Variants of a helical minibinder against a nitrogenase-associated protein

The starting design is an 82-residue minibinder that lays two helices against its target, a nitrogenase-associated protein from Pseudomonadota. Every structure and outcome here is computed, and nothing has been measured.

Target sequence: MTRLWFYEKPGCVGNREQLALLQRLGYQPEVRNLLSQPWTVETLRPFFGSKPVSEWFNSTAPAVRNGAIEIARLEPDQALRLMLAEPLLIRRPLLQYGSFRQSGFESGPVLIALGIPTDLLTDLNSCPVEADRAACAVIDL

Starting design: NREERRRRMAELEEMLEEMAGIAEKLLLRLEELRELGARGRAEARQVRKAADELNIAQNEAFAELHAAQREDAAEEARERQQ

Predicted starting complex, target first:
Amino acid sequence: MTRLWFYEKPGCVGNREQLALLQRLGYQPEVRNLLSQPWTVETLRPFFGSKPVSEWFNSTAPAVRNGAIEIARLEPDQALRLMLAEPLLIRRPLLQYGSFRQSGFESGPVLIALGIPTDLLTDLNSCPVEADRAACAVIDL
Amino acid sequence: NREERRRRMAELEEMLEEMAGIAEKLLLRLEELRELGARGRAEARQVRKAADELNIAQNEAFAELHAAQREDAAEEARERQQ
Repeated sequence: MTRLWFYEKPGCVGNREQLALLQRLGYQPEVRNLLSQPWTVETLRPFFGSKPVSEWFNSTAPAVRNGAIEIARLEPDQALRLMLAEPLLIRRPLLQYGSFRQSGFESGPVLIALGIPTDLLTDLNSCPVEADRAACAVIDL
Repeated sequence: NREERRRRMAELEEMLEEMAGIAEKLLLRLEELRELGARGRAEARQVRKAADELNIAQNEAFAELHAAQREDAAEEARERQQ
């Protein structure tokens, strides 16, 4: 049985909504605390795949919001070392399914391997416009 | 000093526990509103805005807590070398 791993920030409403979606679809993810995992460069790097470094970061972390970290100037190894020191910087959730890994609850190797259509993600990633319900609630038909 | 730092760490941990409780209530409300379908989506937007604000506060508390933990560990490491 291929295990599905879900690395979250404890107390994050968004991560829990994403987890609830997976559970409603019949999955039983192994939930782990992203902030306390003993990450190494080797264990963390695969979650980012071919994404540019700028897409690896949690945009709501204080150091990112206030510009203390100049993301555009970071090489991959520099970014990983910052994340090992402060896992709050990592874009959440981290997902692992067999050999597939991804960062962020969006179309990517894990959600594709699970066969999860992108229209389900639109509801979770919040549609801000109630006036256009067709664009938010129903992608097909 | 060390004692003041550890007192602040305990305060931050307590604040994070309280925020986790608030997050749990927001999550339950979002689930109820999701089950209401279209009628619930407008109110869910407001609950998600509150959740976004809570996320910001949690991140600030976690970042301060982690910085204090690193400083505490560094101080202990220096003392071990004496």

Helix 2 supplies most of the interface. Its Asn55, Gln58 and Asn59 form a hydrogen-bond network with target loops bearing Lys9, Thr60 and Arg92. Farther along, the binder's Phe62 rests against target Lys9, Leu35 and Leu88, while its His66 and Arg70 engage target Glu86. Toward the other end, binder Ala51 touches target Val13, and binder Arg48 pairs with target Glu17. Helix 1 brings Leu27, Leu30 and Arg34 against a helical stretch of the target that includes Arg16, Glu17 and Arg24. Each variant is made from the current lead and compared with it, beginning with this design. All mutations are in the binder.

The first variant has isoleucine in place of Asn55 and tyrosine in place of Asn59. It ranks far worse. In the current lead, both asparagines hydrogen-bond to target Lys9 and Thr60, and Asn55 also reaches target Arg92. The variant cannot be placed reliably on the target, so its contacts are unknown. Isoleucine has no polar side-chain group and tyrosine is much larger than asparagine, so either could disrupt the network.

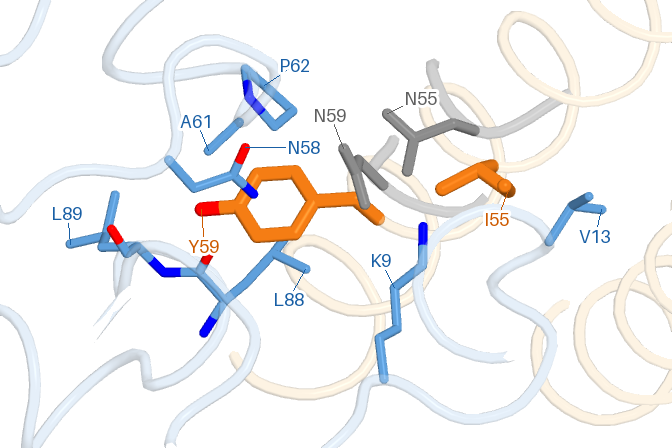
Isoleucine in place of Asn55 and tyrosine in place of Asn59 are overlaid on the earlier design's pose, with old side chains in gray, new ones in orange and target residues, including Lys9, Pro62 and Leu88, in blue. Throughout, dashed lines are the polar contacts of just the one model drawn; the text counts only contacts that most of the models share.

With glutamine in place of Arg34 and threonine in place of Gln58, predicted affinity falls steeply. Arg34 ordinarily lies against target Arg24, while Gln58 hydrogen-bonds to target Lys9 and the backbone of target Gly11. No dependable pose emerges for the variant. A short, branched threonine may fail to span the distance that glutamine covers at position 58, but the effects of the two mutations cannot be separated.

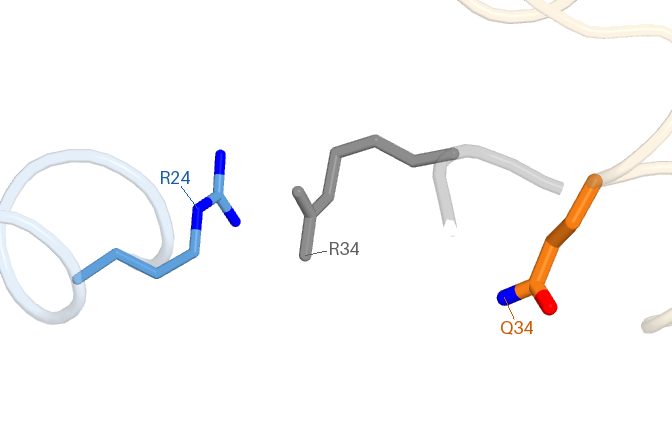
Glutamine in place of Arg34 is shown near target Arg24, using the earlier design's pose.

Serine in place of Arg34 ranks better. The arginine holds its positive charge close to that of target Arg24, whereas serine makes no lasting contact with the target. Relief of repulsion probably outweighs the lost packing. Glutamine also removes the charge, which casts suspicion on Thr58 in the preceding variant without proving it responsible. The Ser34 variant becomes the current lead.

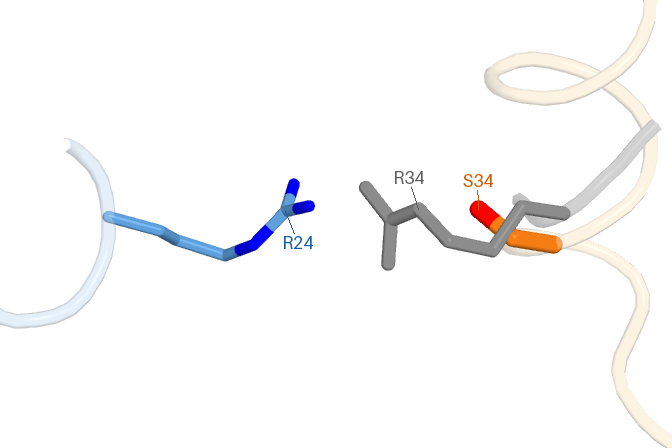
Serine in place of Arg34 is drawn with target Arg24.

Putting leucine in place of Arg48 sends the design far lower in the ranking. The salt bridge to target Glu17 disappears, and leucine settles against target Ile139 instead. A hydrophobic contact seems a poor exchange for a charge partner to that glutamate, and Arg48 stays.

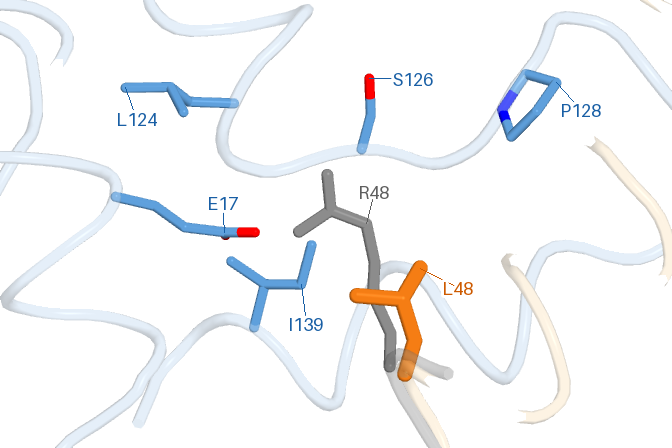
Leucine in place of Arg48 appears with target Glu17, Pro128 and Ile139.

A variant combining aspartate in place of Ala23 with tryptophan in place of Phe62 ranks much worse. Ala23 only grazes target Gly11 and Val13, and aspartate presses more fully against them. Tryptophan keeps the phenylalanine's contacts with target Leu35 and Leu88 but loses target Lys9. Binder Gln58 also loses its hydrogen bond to that lysine, and binder Leu27 parts from target Glu17. The cost could come from a carboxylate on a nonpolar surface, a larger ring unsettling its neighbors, or both.

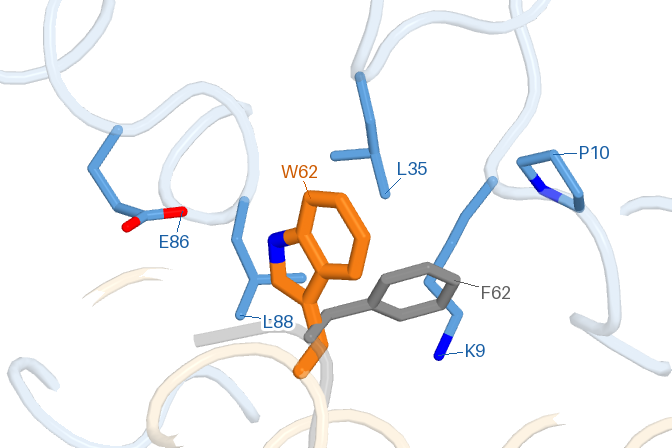
Tryptophan in place of Phe62 is shown among target Lys9, Leu35, Glu86 and Leu88.

With glutamate in place of Ala51, predicted affinity falls. Both side chains touch target Val13, but glutamate also brings a negative charge near target Glu17. Elsewhere, binder Leu27 gains contact with target Val13, and binder Glu60 loses contact with target Pro62. Repulsion between the carboxylates is the likeliest cause, and the current lead keeps alanine.

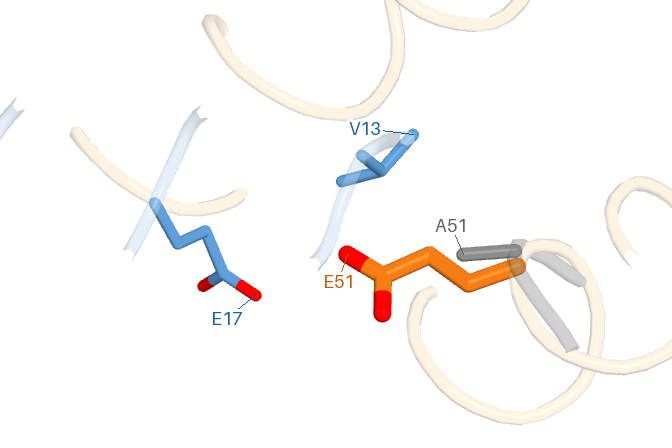
Glutamate in place of Ala51 lies beside target Val13 and Glu17.

Valine in place of Asn59 ranks far lower. The asparagine hydrogen-bonds to target Lys9 and to both the side chain and backbone of target Thr60, while leaning on target Leu88. The variant's position on the target is uncertain, but a valine side chain can make none of those hydrogen bonds. This single mutation suggests that the interface depends heavily on them.

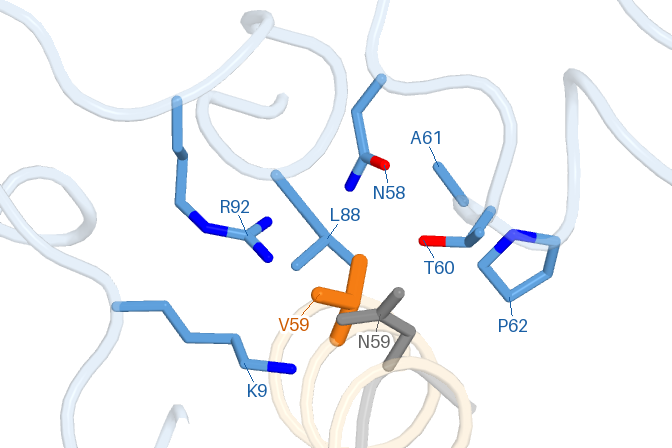
Valine in place of Asn59 is superimposed on the earlier design's pose near target Lys9, Thr60 and Leu88.

Next come leucine in place of Ala44 and aspartate in place of Asn59, and together they rank far worse. Ala44 has no persistent target contact to lose, and the variant's modelled pose is too doubtful to interpret. Aspartate is about the size of asparagine but lacks its amide donor, which the bonding to target Thr60 may require. That would fit the other losses at position 59, although added bulk at position 44 could also contribute.

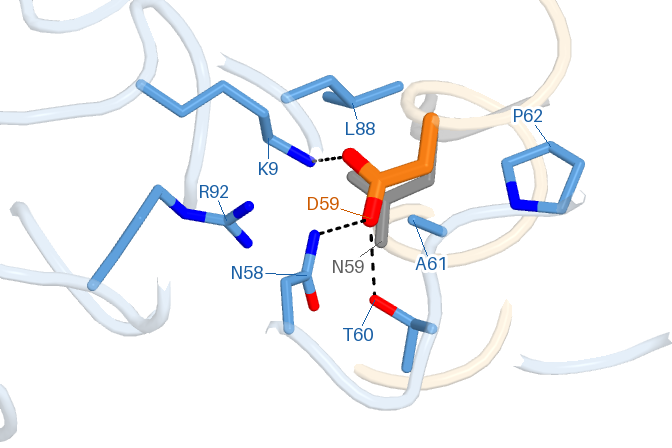
Aspartate in place of Asn59 is drawn with target Lys9, Thr60, Leu88 and Arg92.

Given tyrosine in place of Ile56, the design ranks lower. Isoleucine rests against target Arg65, and tyrosine keeps that contact while adding target Thr60. The contacts alone do not explain the decline.

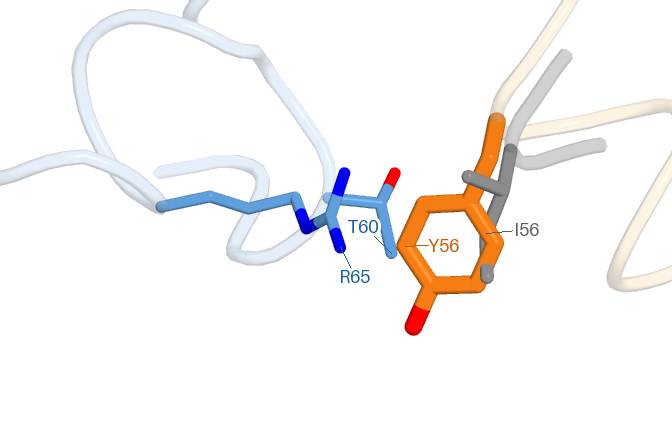
Tyrosine in place of Ile56 appears beside target Thr60 and Arg65.

Phenylalanine in place of Arg45 ranks worse. In the current lead, the arginine lies along target Pro128, whereas the ring meets target Cys127. Binder Arg41 takes up the proline contact, and binder Leu27 loses touch with target Glu17. A flexible, charged side chain may suit this spot better than a rigid ring, though these shifts point to no clear cause.

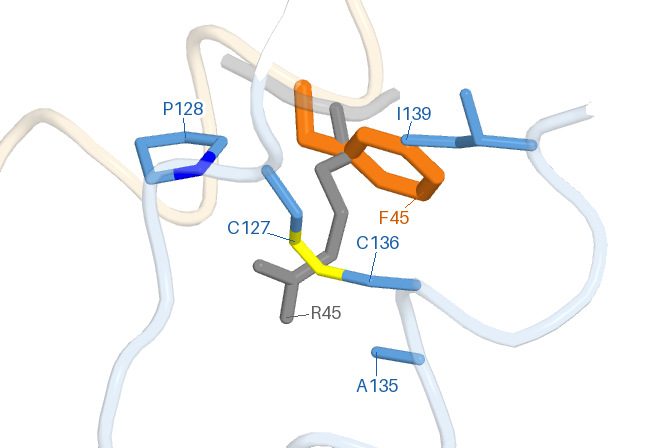
Phenylalanine in place of Arg45 is shown with target Cys127, Pro128 and Ile139.

With tryptophan in place of Ile56, predicted affinity falls. Like tyrosine, it touches target Thr60 as well as Arg65, and here binder Asn55 also loses its hydrogen bond to target Arg92. Both aromatic variants suggest that extra bulk is awkward beside the polar network, although only tryptophan shows a broken bond. Ile56 is retained.

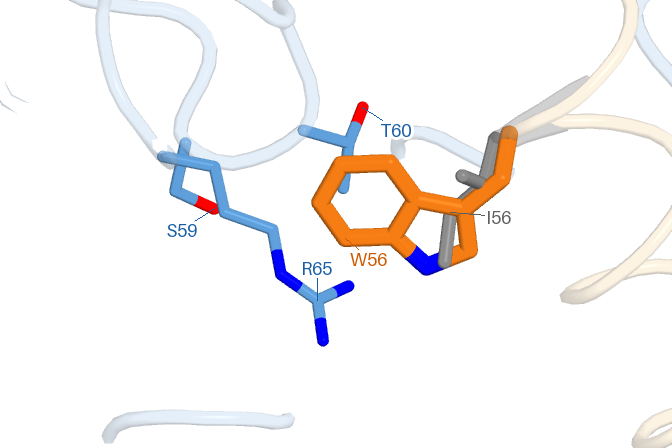
Tryptophan in place of Ile56 is drawn near target Ser59, Thr60 and Arg65.

A variant carrying phenylalanine in place of Leu30 ranks far lower. Leucine sits against target Glu17, and no trustworthy arrangement of the complex is found with phenylalanine. Since both side chains are hydrophobic, the ring's size or shape is the probable difficulty.

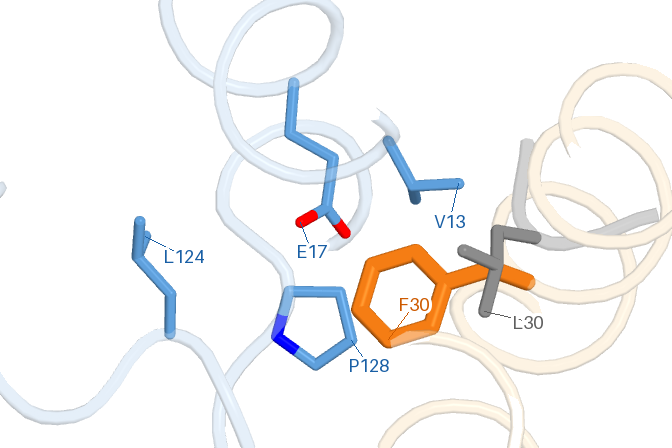
Phenylalanine in place of Leu30 appears with target Val13, Glu17, Leu124 and Pro128.

With aspartate in place of Asn55, predicted affinity rises sharply. The hydrogen bonds to target Lys9 and Arg92 become salt bridges, and the hydrogen bond to target Thr60 remains. The gain most likely comes from offering a negative charge to these basic side chains with almost no change in shape. This variant, carrying Ser34 and Asp55, is now the current lead.

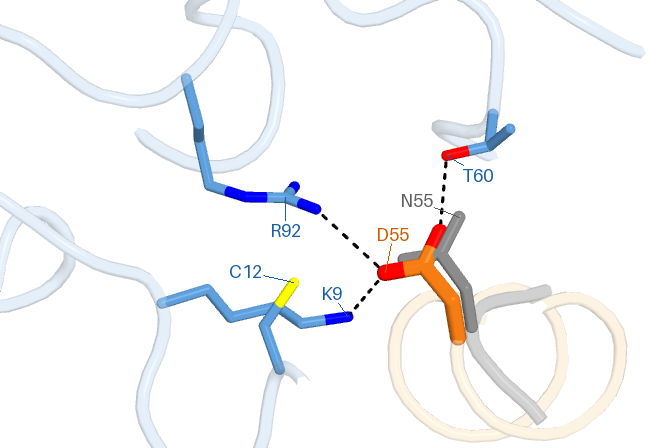
Aspartate in place of Asn55 is shown among target Lys9, Cys12, Thr60 and Arg92.

Phenylalanine in place of Leu27, together with serine in place of Arg41, ranks higher. In the current lead, Leu27 touches only target Arg16, while the ring extends across target Arg16, Glu17 and Ala20. At loop position 41, neither arginine nor serine holds a stable target contact. Salt bridges also appear from binder Glu24 to target Arg16 and from binder Glu31 to target Arg24, and binder Arg39 hydrogen-bonds to the backbone of target Asp123. The ring may seat helix 1 better, but neither mutation is tested alone, so the credit stays with the pair. Both pass into the current lead.

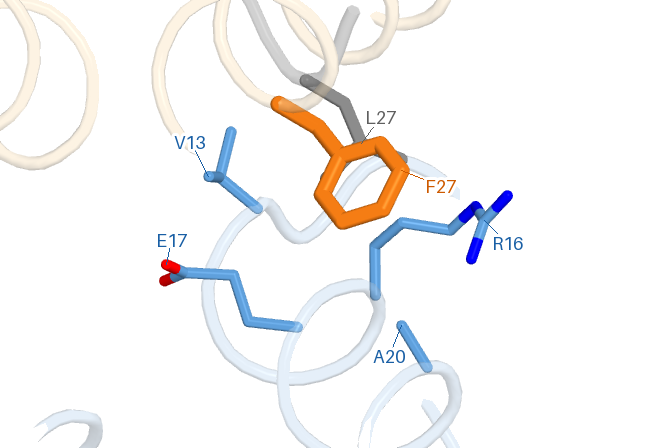
Phenylalanine in place of Leu27 is drawn with target Val13, Arg16, Glu17 and Ala20.

Histidine in place of Arg39 and tyrosine in place of Asp55 give a variant that ranks far worse. Histidine loses the arginine's bond to the backbone of target Asp123. Tyrosine hydrogen-bonds to target Lys9 and Arg92 and lies against target Cys12, Thr60 and Arg92, but the salt bridges are gone. Its neighbors rearrange too: binder Gln58 lets go of target Lys9, binder Ile56 moves from target Arg65 to Thr60, and binder Asn59 adds contacts with target Asn58 and Thr60. Losing the charge at position 55 plausibly explains much of the drop, though His39 may share the cost.

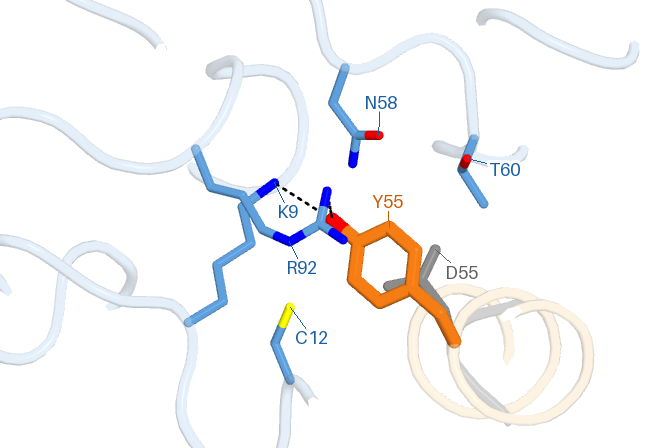
Tyrosine in place of Asp55 appears among target Lys9, Cys12, Thr60 and Arg92.

With valine in place of Arg45 and aspartate in place of Glu60, the ranking is essentially unchanged. Arg45, which in the current lead forms a salt bridge with target Glu130, gives way to a side chain with no regular target partner. Position 60 trades packing against target Pro62 for a salt bridge with target Arg65. Binder Arg39 also pairs with target Asp140, the backbone of binder Asp55 bonds to target Lys9, and binder Ile56 shifts from target Arg65 to Thr60. Gains and losses may cancel, or both mutations may matter little. Neither is carried forward.

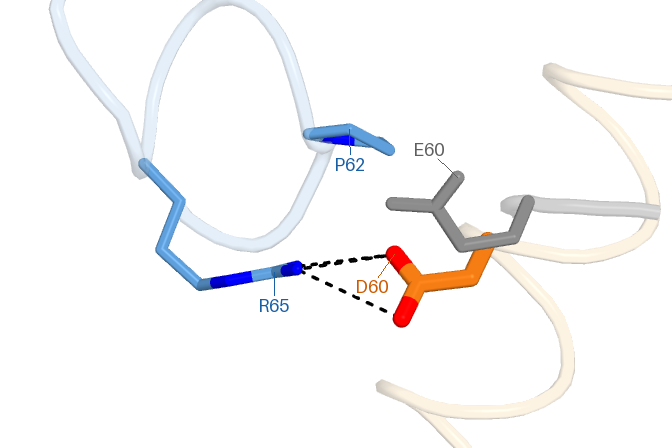
Aspartate in place of Glu60 is shown with target Pro62 and Arg65.

The best design overall has phenylalanine in place of Leu27, serine in place of both Arg34 and Arg41, and aspartate in place of Asn55. It ranks far better than the starting design, and its interface is predicted with confidence.

Final design: NREERRRRMAELEEMLEEMAGIAEKLFLRLEELSELGARGSAEARQVRKAADELDIAQNEAFAELHAAQREDAAEEARERQQ

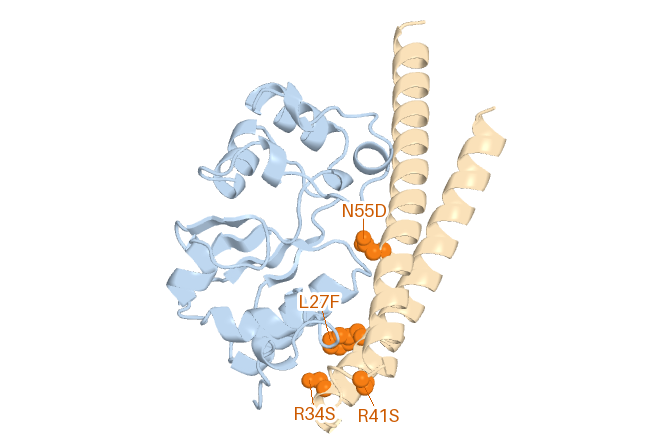
The whole final complex shows the target in pale blue and the binder in pale orange, with binder Phe27, Ser34, Ser41 and Asp55 as orange spheres.

Above all, the predictions favor a closely fitted polar center on binder helix 2. Position 55 does best as aspartate, paired with target Lys9 and Arg92, and position 59 as asparagine, bonded to target Lys9 and Thr60. Binder Gln58 and Phe62 appear worth keeping, though each is changed only alongside another mutation. Around this center, the predictions prefer arginine at 48 for target Glu17, a small alanine at 51 against target Val13, and isoleucine at 56. Binder His66 and Arg70 hold target Glu86, but no alternatives are tested. On helix 1, the favored pattern is leucine at 30, a small neutral residue at 34, and phenylalanine at 27, the last supported only in combination with serine at 41.

The predictions disfavor like charges facing each other at binder position 34 and target Arg24, or at binder position 51 and target Glu17. They also weigh against hydrophobic replacements at binder positions 48 and 59, and against aromatic rings at 30, 45 and 56. For this target, matching charge while preserving fit does more for predicted affinity than simply adding contact surface.